A tryptophan on a β-strand, with a phenylalanine two places along, marks the binding site on this target, a MORN repeat variant from Bizionia. The binder is an antibody Fv. All structures and binding changes here come from a computer model judging predicted interfaces, and none is measured.

Target: MKNILAIVLMLTVTFAYSQEASTPPKYEKQGDFIIATYFHDNGAIAQKGQFNENNKLEGTWVSYDKTGNKQALSQYRNGIKVGTWLFWQDNNLREVDYNNNVIENVGEWTNKTQVAISN

Starting Fv: VH: QVQLQQPGSELVRPGASVKLSCKASGYTFKYEDMHWVKQRPGQGLEWIGNIFPFFGNTNYNEKFKRKATLTVDTSSNTAYMELSSLTSEDSAVYFCTVLYRQYWGQGTSVTVSS VL: DVVMTQTPLSLPVSLGDQASISCRSSQSLVNSNGNNQLHWYLQKPGQSPKLLIYKASNRASGVPDRFSGSGSGTDFTLKISRVEAEDLGVYFCSQSLQLPLTFGGGTKLEIK

Predicted complex (target, then binder):
């Protein structure tokens, strides 16, 4: 319990460095995981995901803009980037496949139509 | 167009620290890994580590884990690398790079002089 | 760590010659998609590295067709069919299969 609280405080400081402070982060213990919710200055959810029992990023993390639209969907296993990541940016969808923190493939689509890429 | 702007040179004393900057433009800074690479004259290229600006999470080459600290400022689209406890072995050119975009900064030449 | 061994260290040539540079990795560079995560860079004096070939055999945009890459798994080759003055510099292979990212020791292509 003390270690989880200390890790949560450290992560809060790191995350808040890049964020305008208004609504404090929310942390909830759920079994062996800590569910974390971070907020924009207008109170809307900015990011949500979880930390595992080793206090590492785990599973799916979702990021939202200030109006509630998804901006990013990311995948972690014990702090390591894995799986398929999605980024939405003004009618552009970027799909990045990670294996053990390295990019294996990237696809990009404009208005959900794939744009040719050299990767 | 992608640009990574680095200062040309830094002259520092042994035992001091230096914080190198890499200012990015022309792409969405927070969605791309920023990598740092060291090049000593005649010794090729060494990967130092990377940082993912979105979460600030880092990966380090074990050789540099106690030497380098990677950070970002997403409000200014700038990546930083701090090198600590400088010795002559730290004299090198240091590049920042966005490898998937195939773009490299011009490098900062760090000279550690007694 | 994946060790990248590059030969030769120095390759003196005359303009118009063919040149061949070898890169060997300590383990297979084939990823789960079947791609070889091996890349070639050229670094001219005072400049940053510039990508020439990605995934063993694909030329980067703007790279002349006199450059070709081949090989798979652990053994890779960069060939230059007719060396021009702008091709002089140091060539590096690199792997992006796993962290830490690693580079070959470099091959200096220079005039005899």
């Amino acid at each position: 319990m003390k270690n989880i609280l200390a890790i949560v405080l450290m992560l809060t400081v790191t995350f808040a460095y890049s964020q305008e402070a208004s609504t404090p982060p929310k942390y909830e213990k759920q079994g062996d995981f800590i569910i974390a919710t971070y907020f924009h200055d207008n109170g809307a959810i900015a990011q949500k995901g979880q930390f595992n029992e080793n206090n590492k990023l785990e599973g799916t993390w979702v990021s939202y803009d200030k109006t509630g639209n998804k901006q990013a969907l990311s995948q972690y296993r014990n702090g390591i980037k894995v799986g398929t990541w999605l980024f939405w940016q003004d009618n552009n969808l970027r799909e990045v496949d990670y294996n053990n923190n390295v990019i294996e493939n990237v696809g990009e689509w404009t208005n959900k139509t794939q744009v040719a890429i050299s990767n | 167009q992608v640009q990574l702007q680095q200062p040309g040179s830094e002259l520092v004393r042994p035992g001091a620290s230096v914080k190198l900057s890499c200012k990015a433009s022309g792409y969405t800074f927070k969605y791309e890994d920023m990598h740092w690479v060291k090049q000593r004259p005649g010794q090729g290229l060494e990967w130092i580590g990377n940082i993912f600006p979105f979460f600030g999470n880092t990966n380090y080459n074990e050789k540099f884990k106690r030497k380098a600290t990677l950070t970002v400022d997403t409000s200014s689209n700038t990546a930083y690398m701090e090198l600590s406890s400088l010795t002559s072995e730290d004299s090198a050119v240091y590049f920042c790079t966005v490898l998937y975009r195939q773009y490299w900064g011009q490098g900062t030449s760090v000279t550690v002089s007694s | 760590d994946v060790v990248m061994t590059q030969t030769p260290l120095s390759l003196p040539v005359s303009l118009g010659d063919q040149a061949s540079i070898s890169c060997r990795s300590s383990q297979s560079l084939v990823n789960s998609n079947g791609n070889n995560q091996l890349h070639w860079y050229l670094q001219k004096p005072g400049q940053s590295p510039k990508l020439l070939i990605y995934k063993a055999s694909n030329r980067a945009s703007g790279v002349p067709d006199r450059f070709s890459g081949s090989g798979s798994g652990t053994d890779f080759t960069l060939k230059i069919s007719r060396v021009e003055a702008e091709d002089l510099g140091v060539y590096f292979c690199s792997q992006s299969l796993q962290l830490p990212l690693t580079f070959g020791g470099g091959t200096k292509l220079e005039i005899k």

Binder residues carry HC (heavy chain) or LC (light chain), and unprefixed residues belong to the target. Numbering runs sequentially along each chain instead of following an antibody scheme. Each candidate is made from, and compared with, the best design so far, called the parent.

## Candidate 1: HC 30 and 57

What does HC Lys30Phe + HC Asn57Ile do to the starting design? It gives a poorer predicted binder. In CDR-H1, HC Lys30 only grazes Gln71, and the phenylalanine finds no lasting partner. In CDR-H2, isoleucine trades the asparagine's faint contacts with Tyr76 and Lys81 for packing against Leu57 and Tyr76. Elsewhere, a hydrogen bond to Glu104 passes from LC Ser32 to LC Asn33. These contacts do not explain the decline, and the parent stays.

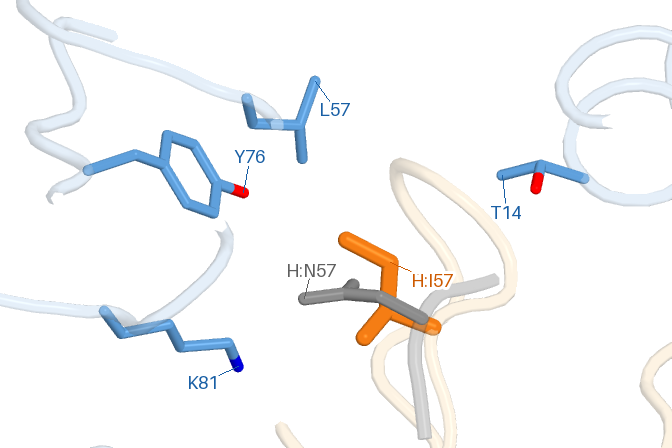
HC Asn57Ile is shown with Leu57, Tyr76 and Lys81, with the old side chain gray, the new one orange and target residues blue. Each close-up shows one of several predicted models, with close polar atoms joined by dashes; the discussion ignores those that don't recur across predictions.

## Candidate 2: LC 33 and 54

How does LC Asn33Tyr + LC Tyr54Val fare? It is a better predicted binder and becomes the parent. LC Asn33, in CDR-L1, merely brushes Glu104 and Asn105, whereas tyrosine lies against both and reaches Asp97, adding packing and a hydrogen bond there. The framework valine gives up LC Tyr54's packing and backbone hydrogen bond at Ser118, and nearby packing on Asn119 also goes. A ring with a polar tip plausibly suits the acidic patch enough to outweigh those losses, though neither swap is tested alone.

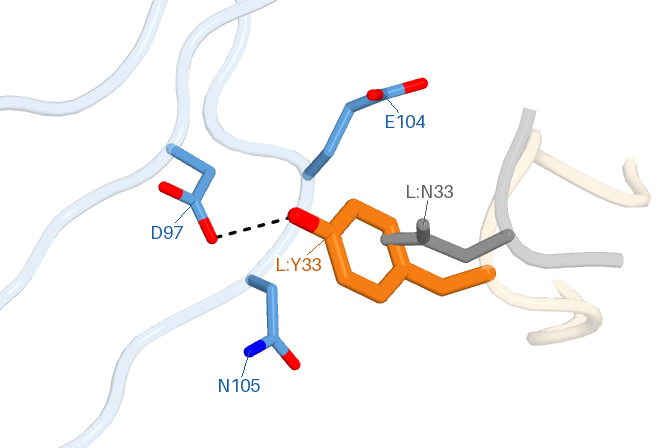
LC Asn33Tyr is shown with Asp97, Glu104 and Asn105.

## Candidate 3: HC 32 and 57

What follows from HC Glu32Gly + HC Asn57Ile? The pair is predicted to be strongly deleterious and is dropped. The model cannot place this candidate reliably. In the parent, HC Glu32 in CDR-H1 forms a salt bridge with Arg94, which glycine cannot make, while HC Asn57 only skims Tyr76, Gly79 and Lys81. Since the same isoleucine is part of a milder setback in candidate 1, the missing salt bridge is the likelier cause.

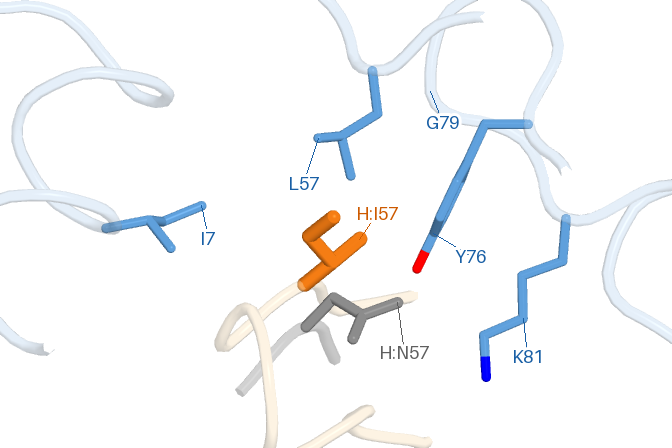
HC Asn57Ile is shown with Leu57, Tyr76, Gly79 and Lys81.

## Candidate 4: HC 33 and LC 37

How does HC Asp33Tyr + LC Gln37Val compare with the parent? It is a far poorer predicted binder, so the parent stands. HC Asp33, in CDR-H1, makes a salt bridge with Lys81 and a hydrogen bond to Tyr98, and tyrosine replaces its compact charge with a bulky neutral ring. LC Gln37, in CDR-L1, has only slight contact with Ile103 in this parent. With no dependable pose to inspect, suspicion falls mainly on losing the aspartate.

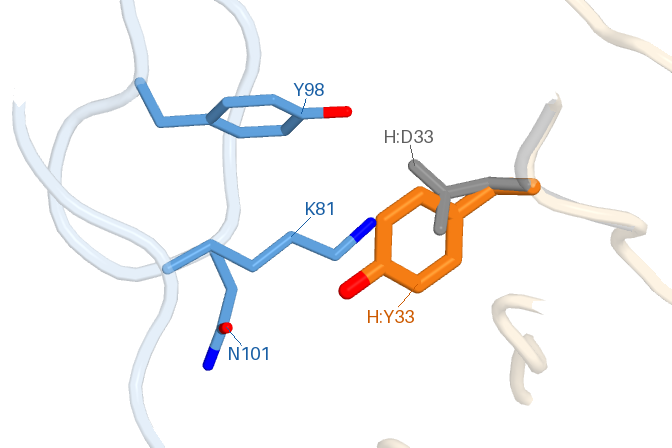
HC Asp33Tyr, laid onto the parent's pose, is shown with Lys81, Tyr98 and Asn101.

## Candidate 5: HC 33 and LC 99

What is the effect of HC Asp33Thr + LC Leu99Asp? It is predicted to be severely deleterious and is discarded. Again no binding arrangement can be trusted. Threonine is small but cannot pair charges with Lys81, so the two replacements of HC Asp33 together suggest that its charge matters. The other swap could also contribute, since it puts a carboxylate where the CDR-L3 leucine rests against nonpolar Val102.

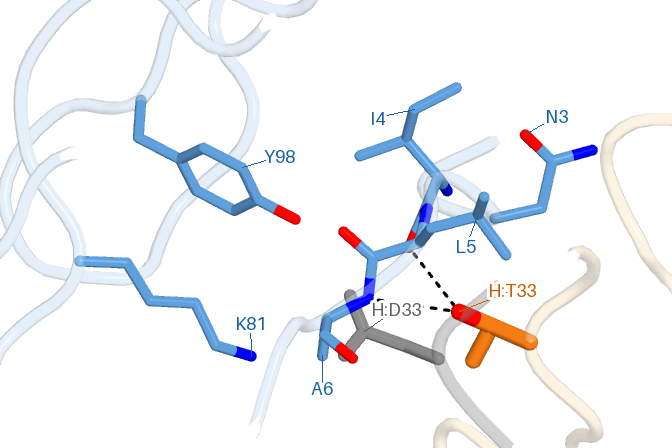
HC Asp33Thr is shown with Lys81, Tyr98 and the target's N-terminal residues Asn3 to Ala6.

## Candidate 6: HC 57 and LC 33

Where does HC Asn57Asp + LC Tyr33Trp leave the design? It is a much poorer predicted binder and is set aside. Its placement on the target is uncertain. Tryptophan is wider than tyrosine and lacks the hydroxyl that can bond to Asp97, so it may fit badly along Asp97, Glu104 and Asn105. The aspartate adds a charge at a position in light contact with Tyr76, Gly79 and Lys81. Either swap could be responsible.

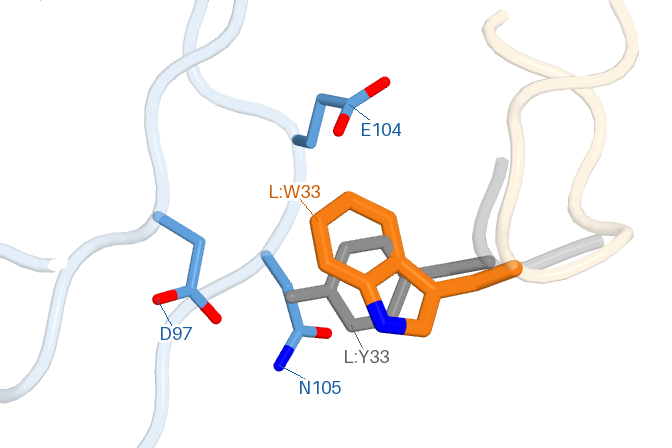
LC Tyr33Trp, laid onto the parent's pose, is shown with Asp97, Glu104 and Asn105.

## Candidate 7: HC 31 and 54

What happens with HC Tyr31Ser + HC Phe54Glu? The result is a far better predicted binder, which takes over as parent. In CDR-H2, HC Phe54 lies against Gln47, Ser63 and Ala72. Glutamate keeps the packing on Gln47 and hydrogen-bonds to both Gln47 and Ser63, satisfying polar groups that a phenyl ring cannot. In CDR-H1, serine gives up the tyrosine's packing and hydrogen bond at Gln71, stays against Phe87 and gains a backbone hydrogen bond to Arg94. HC Asn57 also settles against Leu57. The glutamate's bonds are an attractive explanation, but the gain belongs to the pair.

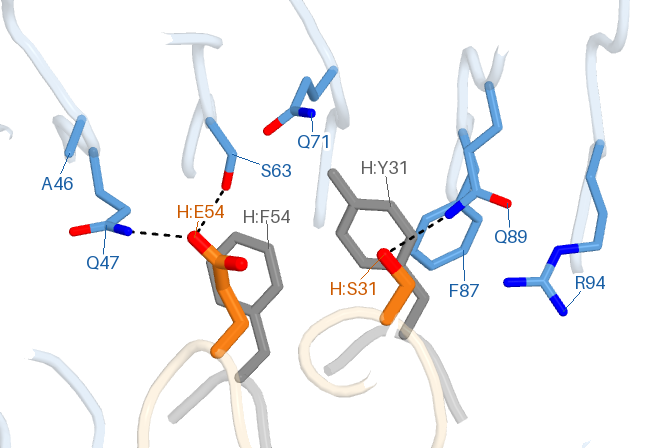
HC Phe54Glu and HC Tyr31Ser are shown with Gln47, Ser63, Gln71, Phe87 and Arg94.

## Candidate 8: HC 56 and LC 31

How does the new parent respond to HC Gly56His + LC Asn31Asp? The swaps are predicted to be highly deleterious and are not kept. No convincing pose emerges. LC Asn31, in CDR-L1, hydrogen-bonds to the backbone of Glu104, and aspartate removes its amide donor while bringing negative charge to an acidic patch. HC Gly56 has no stable target contact, but glycine may allow a bend in CDR-H2 that histidine resists.

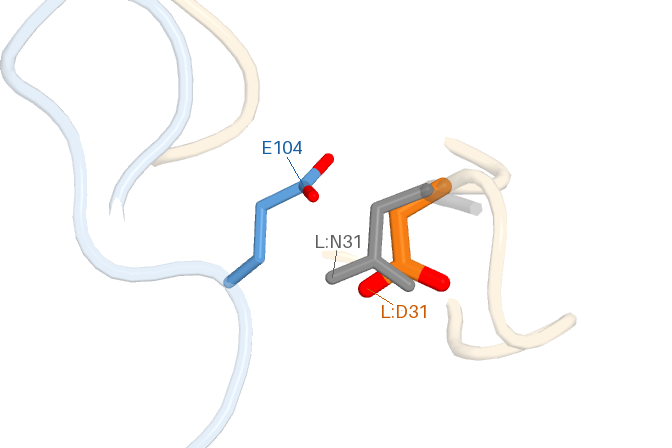
LC Asn31Asp, laid onto the parent's pose, is shown with Glu104.

## Candidate 9: HC 31 and 53

What comes of HC Ser31Glu + HC Pro53His? This is a poorer predicted binder, and the parent remains. Glutamate still meets Phe87 and bonds to Gln89, but the backbone bond to Arg94 disappears. Neither residue at HC 53 contacts the target consistently. HC Asn57 loses its packing on Leu57, while HC Tyr100 gains a bond to Ser118. A charge beside Phe87 may be unwelcome, or removing proline may loosen CDR-H2.

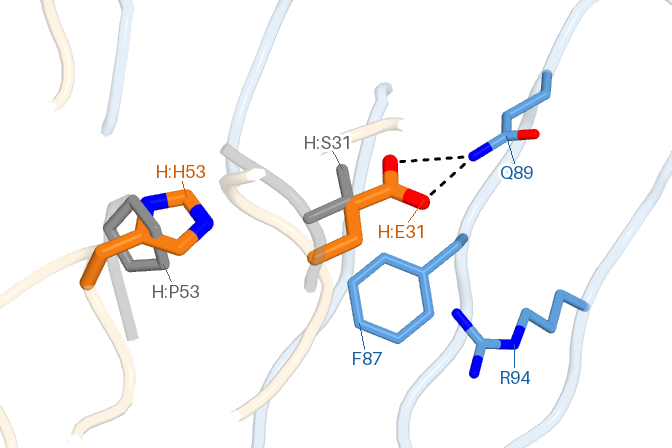
HC Ser31Glu and HC Pro53His are shown with Phe87, Gln89 and Arg94.

## Candidate 10: HC 100 and LC 97

How much does HC Tyr100Met + LC Leu97Phe change? It is predicted to be roughly neutral and is not carried forward. In CDR-H3, HC Tyr100 covers Ile103 and Val106, while methionine reaches only Ile103, and neighboring HC Arg101 loses a salt bridge with Glu108. New hydrogen bonds from LC Asn35 to Asn105 and the Glu104 backbone may compensate. At LC 97 in CDR-L3, both side chains hardly reach Val102.

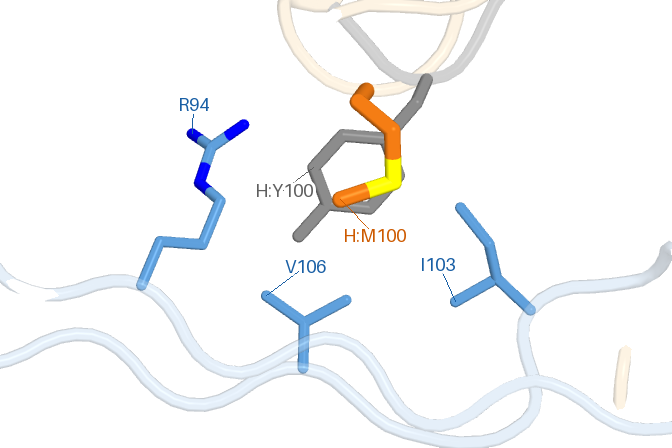
HC Tyr100Met is shown with Arg94, Ile103 and Val106.

## Candidate 11: HC 30 and 31

What does HC Lys30Asn + HC Ser31Leu yield? It yields a better predicted binder, adopted as the parent. Leucine forgoes the backbone bond to Arg94 but packs against Gln71 as well as Phe87. A medium-sized nonpolar side chain plausibly fills this space better than serine, without glutamate's charge. At HC 30, lysine's glancing contact with Gln47 gives way to no regular contact. The visible gain is at the leucine, although the asparagine may help indirectly.

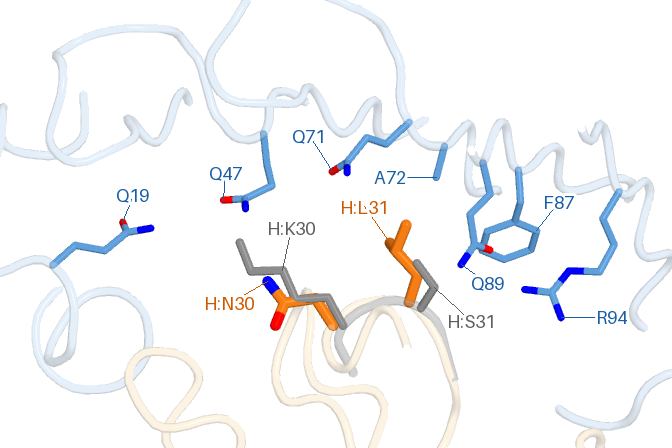
HC Ser31Leu and HC Lys30Asn are shown with Gln47, Gln71, Phe87 and Arg94.

## Candidate 12: HC 28 and 52

What is the outcome of HC Thr28Leu + HC Phe52Met? The combination is predicted to be strongly deleterious and is rejected. The binder shifts on the target. HC Thr28, in CDR-H1, hydrogen-bonds to Gln89, whereas leucine ends up against Ile35 and Gly49. HC Phe52, in CDR-H2, rests on Lys81 and Trp85, but methionine holds on to nothing. Packing on Phe87, Tyr76 and Leu57 is lost too. The flat, rigid ring may anchor the pose in a way flexible methionine cannot.

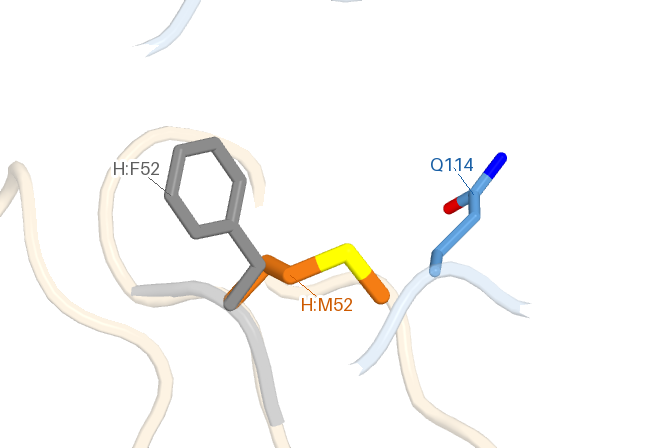
HC Phe52Met is shown with Gln114, with the parent laid onto the new pose.

## Candidate 13: HC 54 and LC 99

How does HC Glu54Leu + LC Leu99Gly perform? It is a poorer predicted binder, leaving the parent in place. Leucine at HC 54 still touches Gln47 but cannot hydrogen-bond to it or to Ser63. Glycine strips away LC Leu99's packing on Asn101 and Val102, leaving a trace of contact with the valine. HC Asn59 also loses its bond to Asn101, and new packing of HC Leu31 on Gln89 apparently falls short of making up for these losses.

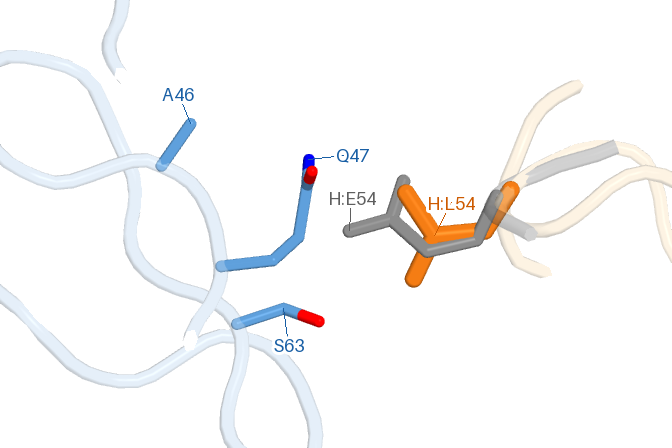
HC Glu54Leu is shown with Ala46, Gln47 and Ser63.

## Candidate 14: HC 28 and LC 97

What difference does HC Thr28Lys + LC Leu97Asp make? The pair is predicted to be about neutral, and the parent is retained. Lysine exchanges the threonine's hydrogen bond to Gln89 for packing on it, and HC Phe55 slips off Leu57. Aspartate at LC 97 stays as marginal to Val102 as leucine. Both positions appear tolerant, which suggests that the shift in candidate 12 owes more to losing HC Phe52 than the threonine's bond.

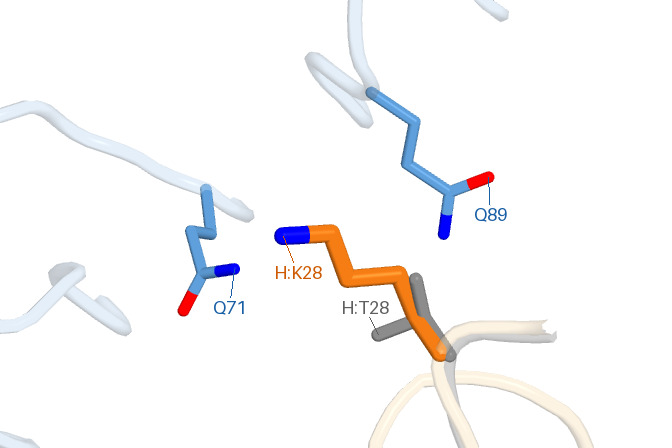
HC Thr28Lys is shown with Gln71 and Gln89.

## Candidate 15: HC 54 and LC 32

What results from HC Glu54Gln + LC Ser32Ala? A poorer predicted binder results, and it is not kept. Glutamine preserves the packing on Gln47 and the bond to Ser63 but loses the bond to Gln47. Alanine, in CDR-L1, lacks the hydroxyl with which LC Ser32 bonds to Glu104. HC Asn57 also loses its hold on Leu57 and Tyr76. A carboxylate seems the best match for Gln47 and Ser63, though every change at HC 54 comes with a second swap.

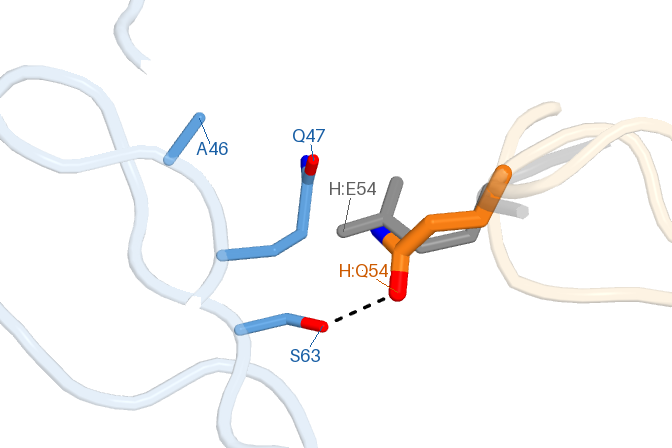
HC Glu54Gln is shown with Ala46, Gln47 and Ser63.

## Candidate 16: HC 100 and LC 55

What does HC Tyr100Arg + LC Lys55Arg bring? It is predicted to be severely deleterious, so the parent holds. The model finds no reliable pose. In the parent, HC Tyr100 lies against Arg94, Ile103 and Val106 and hydrogen-bonds to Glu108, while LC Lys55 in CDR-L2 rests on Asn119. Arginine at HC 100 would bring positive charge to a partly nonpolar patch where HC Arg101 already sits near Arg94. As methionine seems tolerated, repulsion is a likelier cause than losing the ring or the conservative LC swap.

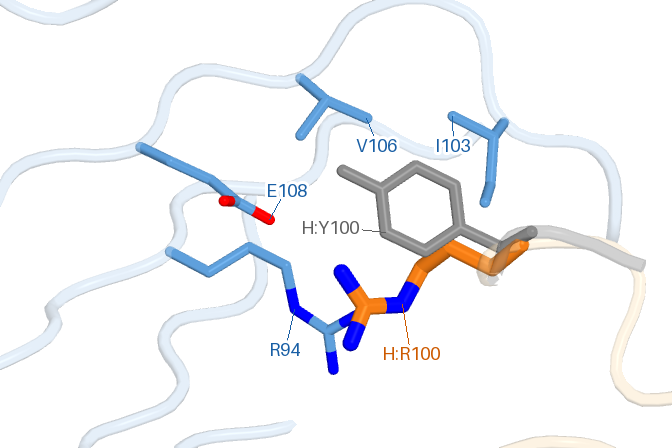
HC Tyr100Arg, laid onto the parent's pose, is shown with Arg94, Ile103, Val106 and Glu108.

## The resulting design

Candidate 11 is the best overall, a far better predicted binder than the start, with a confidently modelled interface. It carries HC Lys30Asn + HC Tyr31Leu + HC Phe54Glu + LC Asn33Tyr + LC Tyr54Val.

Final Fv: VH: QVQLQQPGSELVRPGASVKLSCKASGYTFNLEDMHWVKQRPGQGLEWIGNIFPEFGNTNYNEKFKRKATLTVDTSSNTAYMELSSLTSEDSAVYFCTVLYRQYWGQGTSVTVSS VL: DVVMTQTPLSLPVSLGDQASISCRSSQSLVNSYGNNQLHWYLQKPGQSPKLLIVKASNRASGVPDRFSGSGSGTDFTLKISRVEAEDLGVYFCSQSLQLPLTFGGGTKLEIK

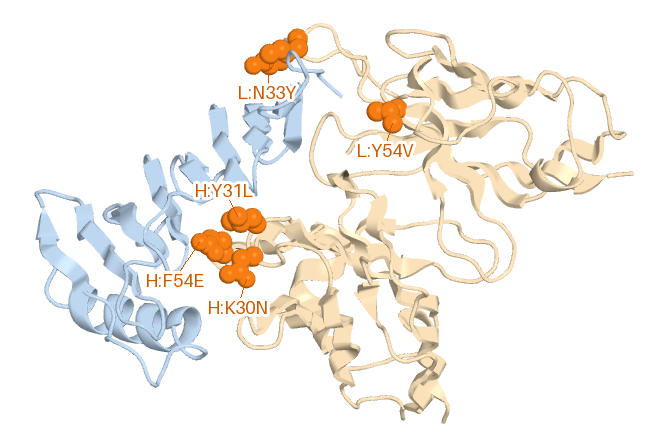
The whole final complex is shown with the target pale blue, the binder pale orange and side chains that differ from the start as orange spheres.

Because all swaps come in pairs, preferences at single positions are inferences. On the heavy chain, the predictions favor acids at HC 32 and 33 facing Arg94 and Lys81, and glutamate at HC 54 bonding to Gln47 and Ser63. Around these they favor phenylalanine at HC 52 on Trp85, leucine at HC 31 against Gln71 and Phe87, and a large uncharged side chain at HC 100 over Ile103.

On the light chain, they favor tyrosine at LC 33 reaching Asp97, neutral hydrogen-bond donors at LC 31 and 32 beside Glu104, and leucine at LC 99 on Val102. HC 28 and LC 97 appear to leave room for variation.

The predictions argue against removing the heavy chain's three acids, adding negative charge near Glu104 or placing more positive charge near Arg94. They also suggest leaving HC Pro53, HC Gly56 and HC Asn57 in CDR-H2 as they are.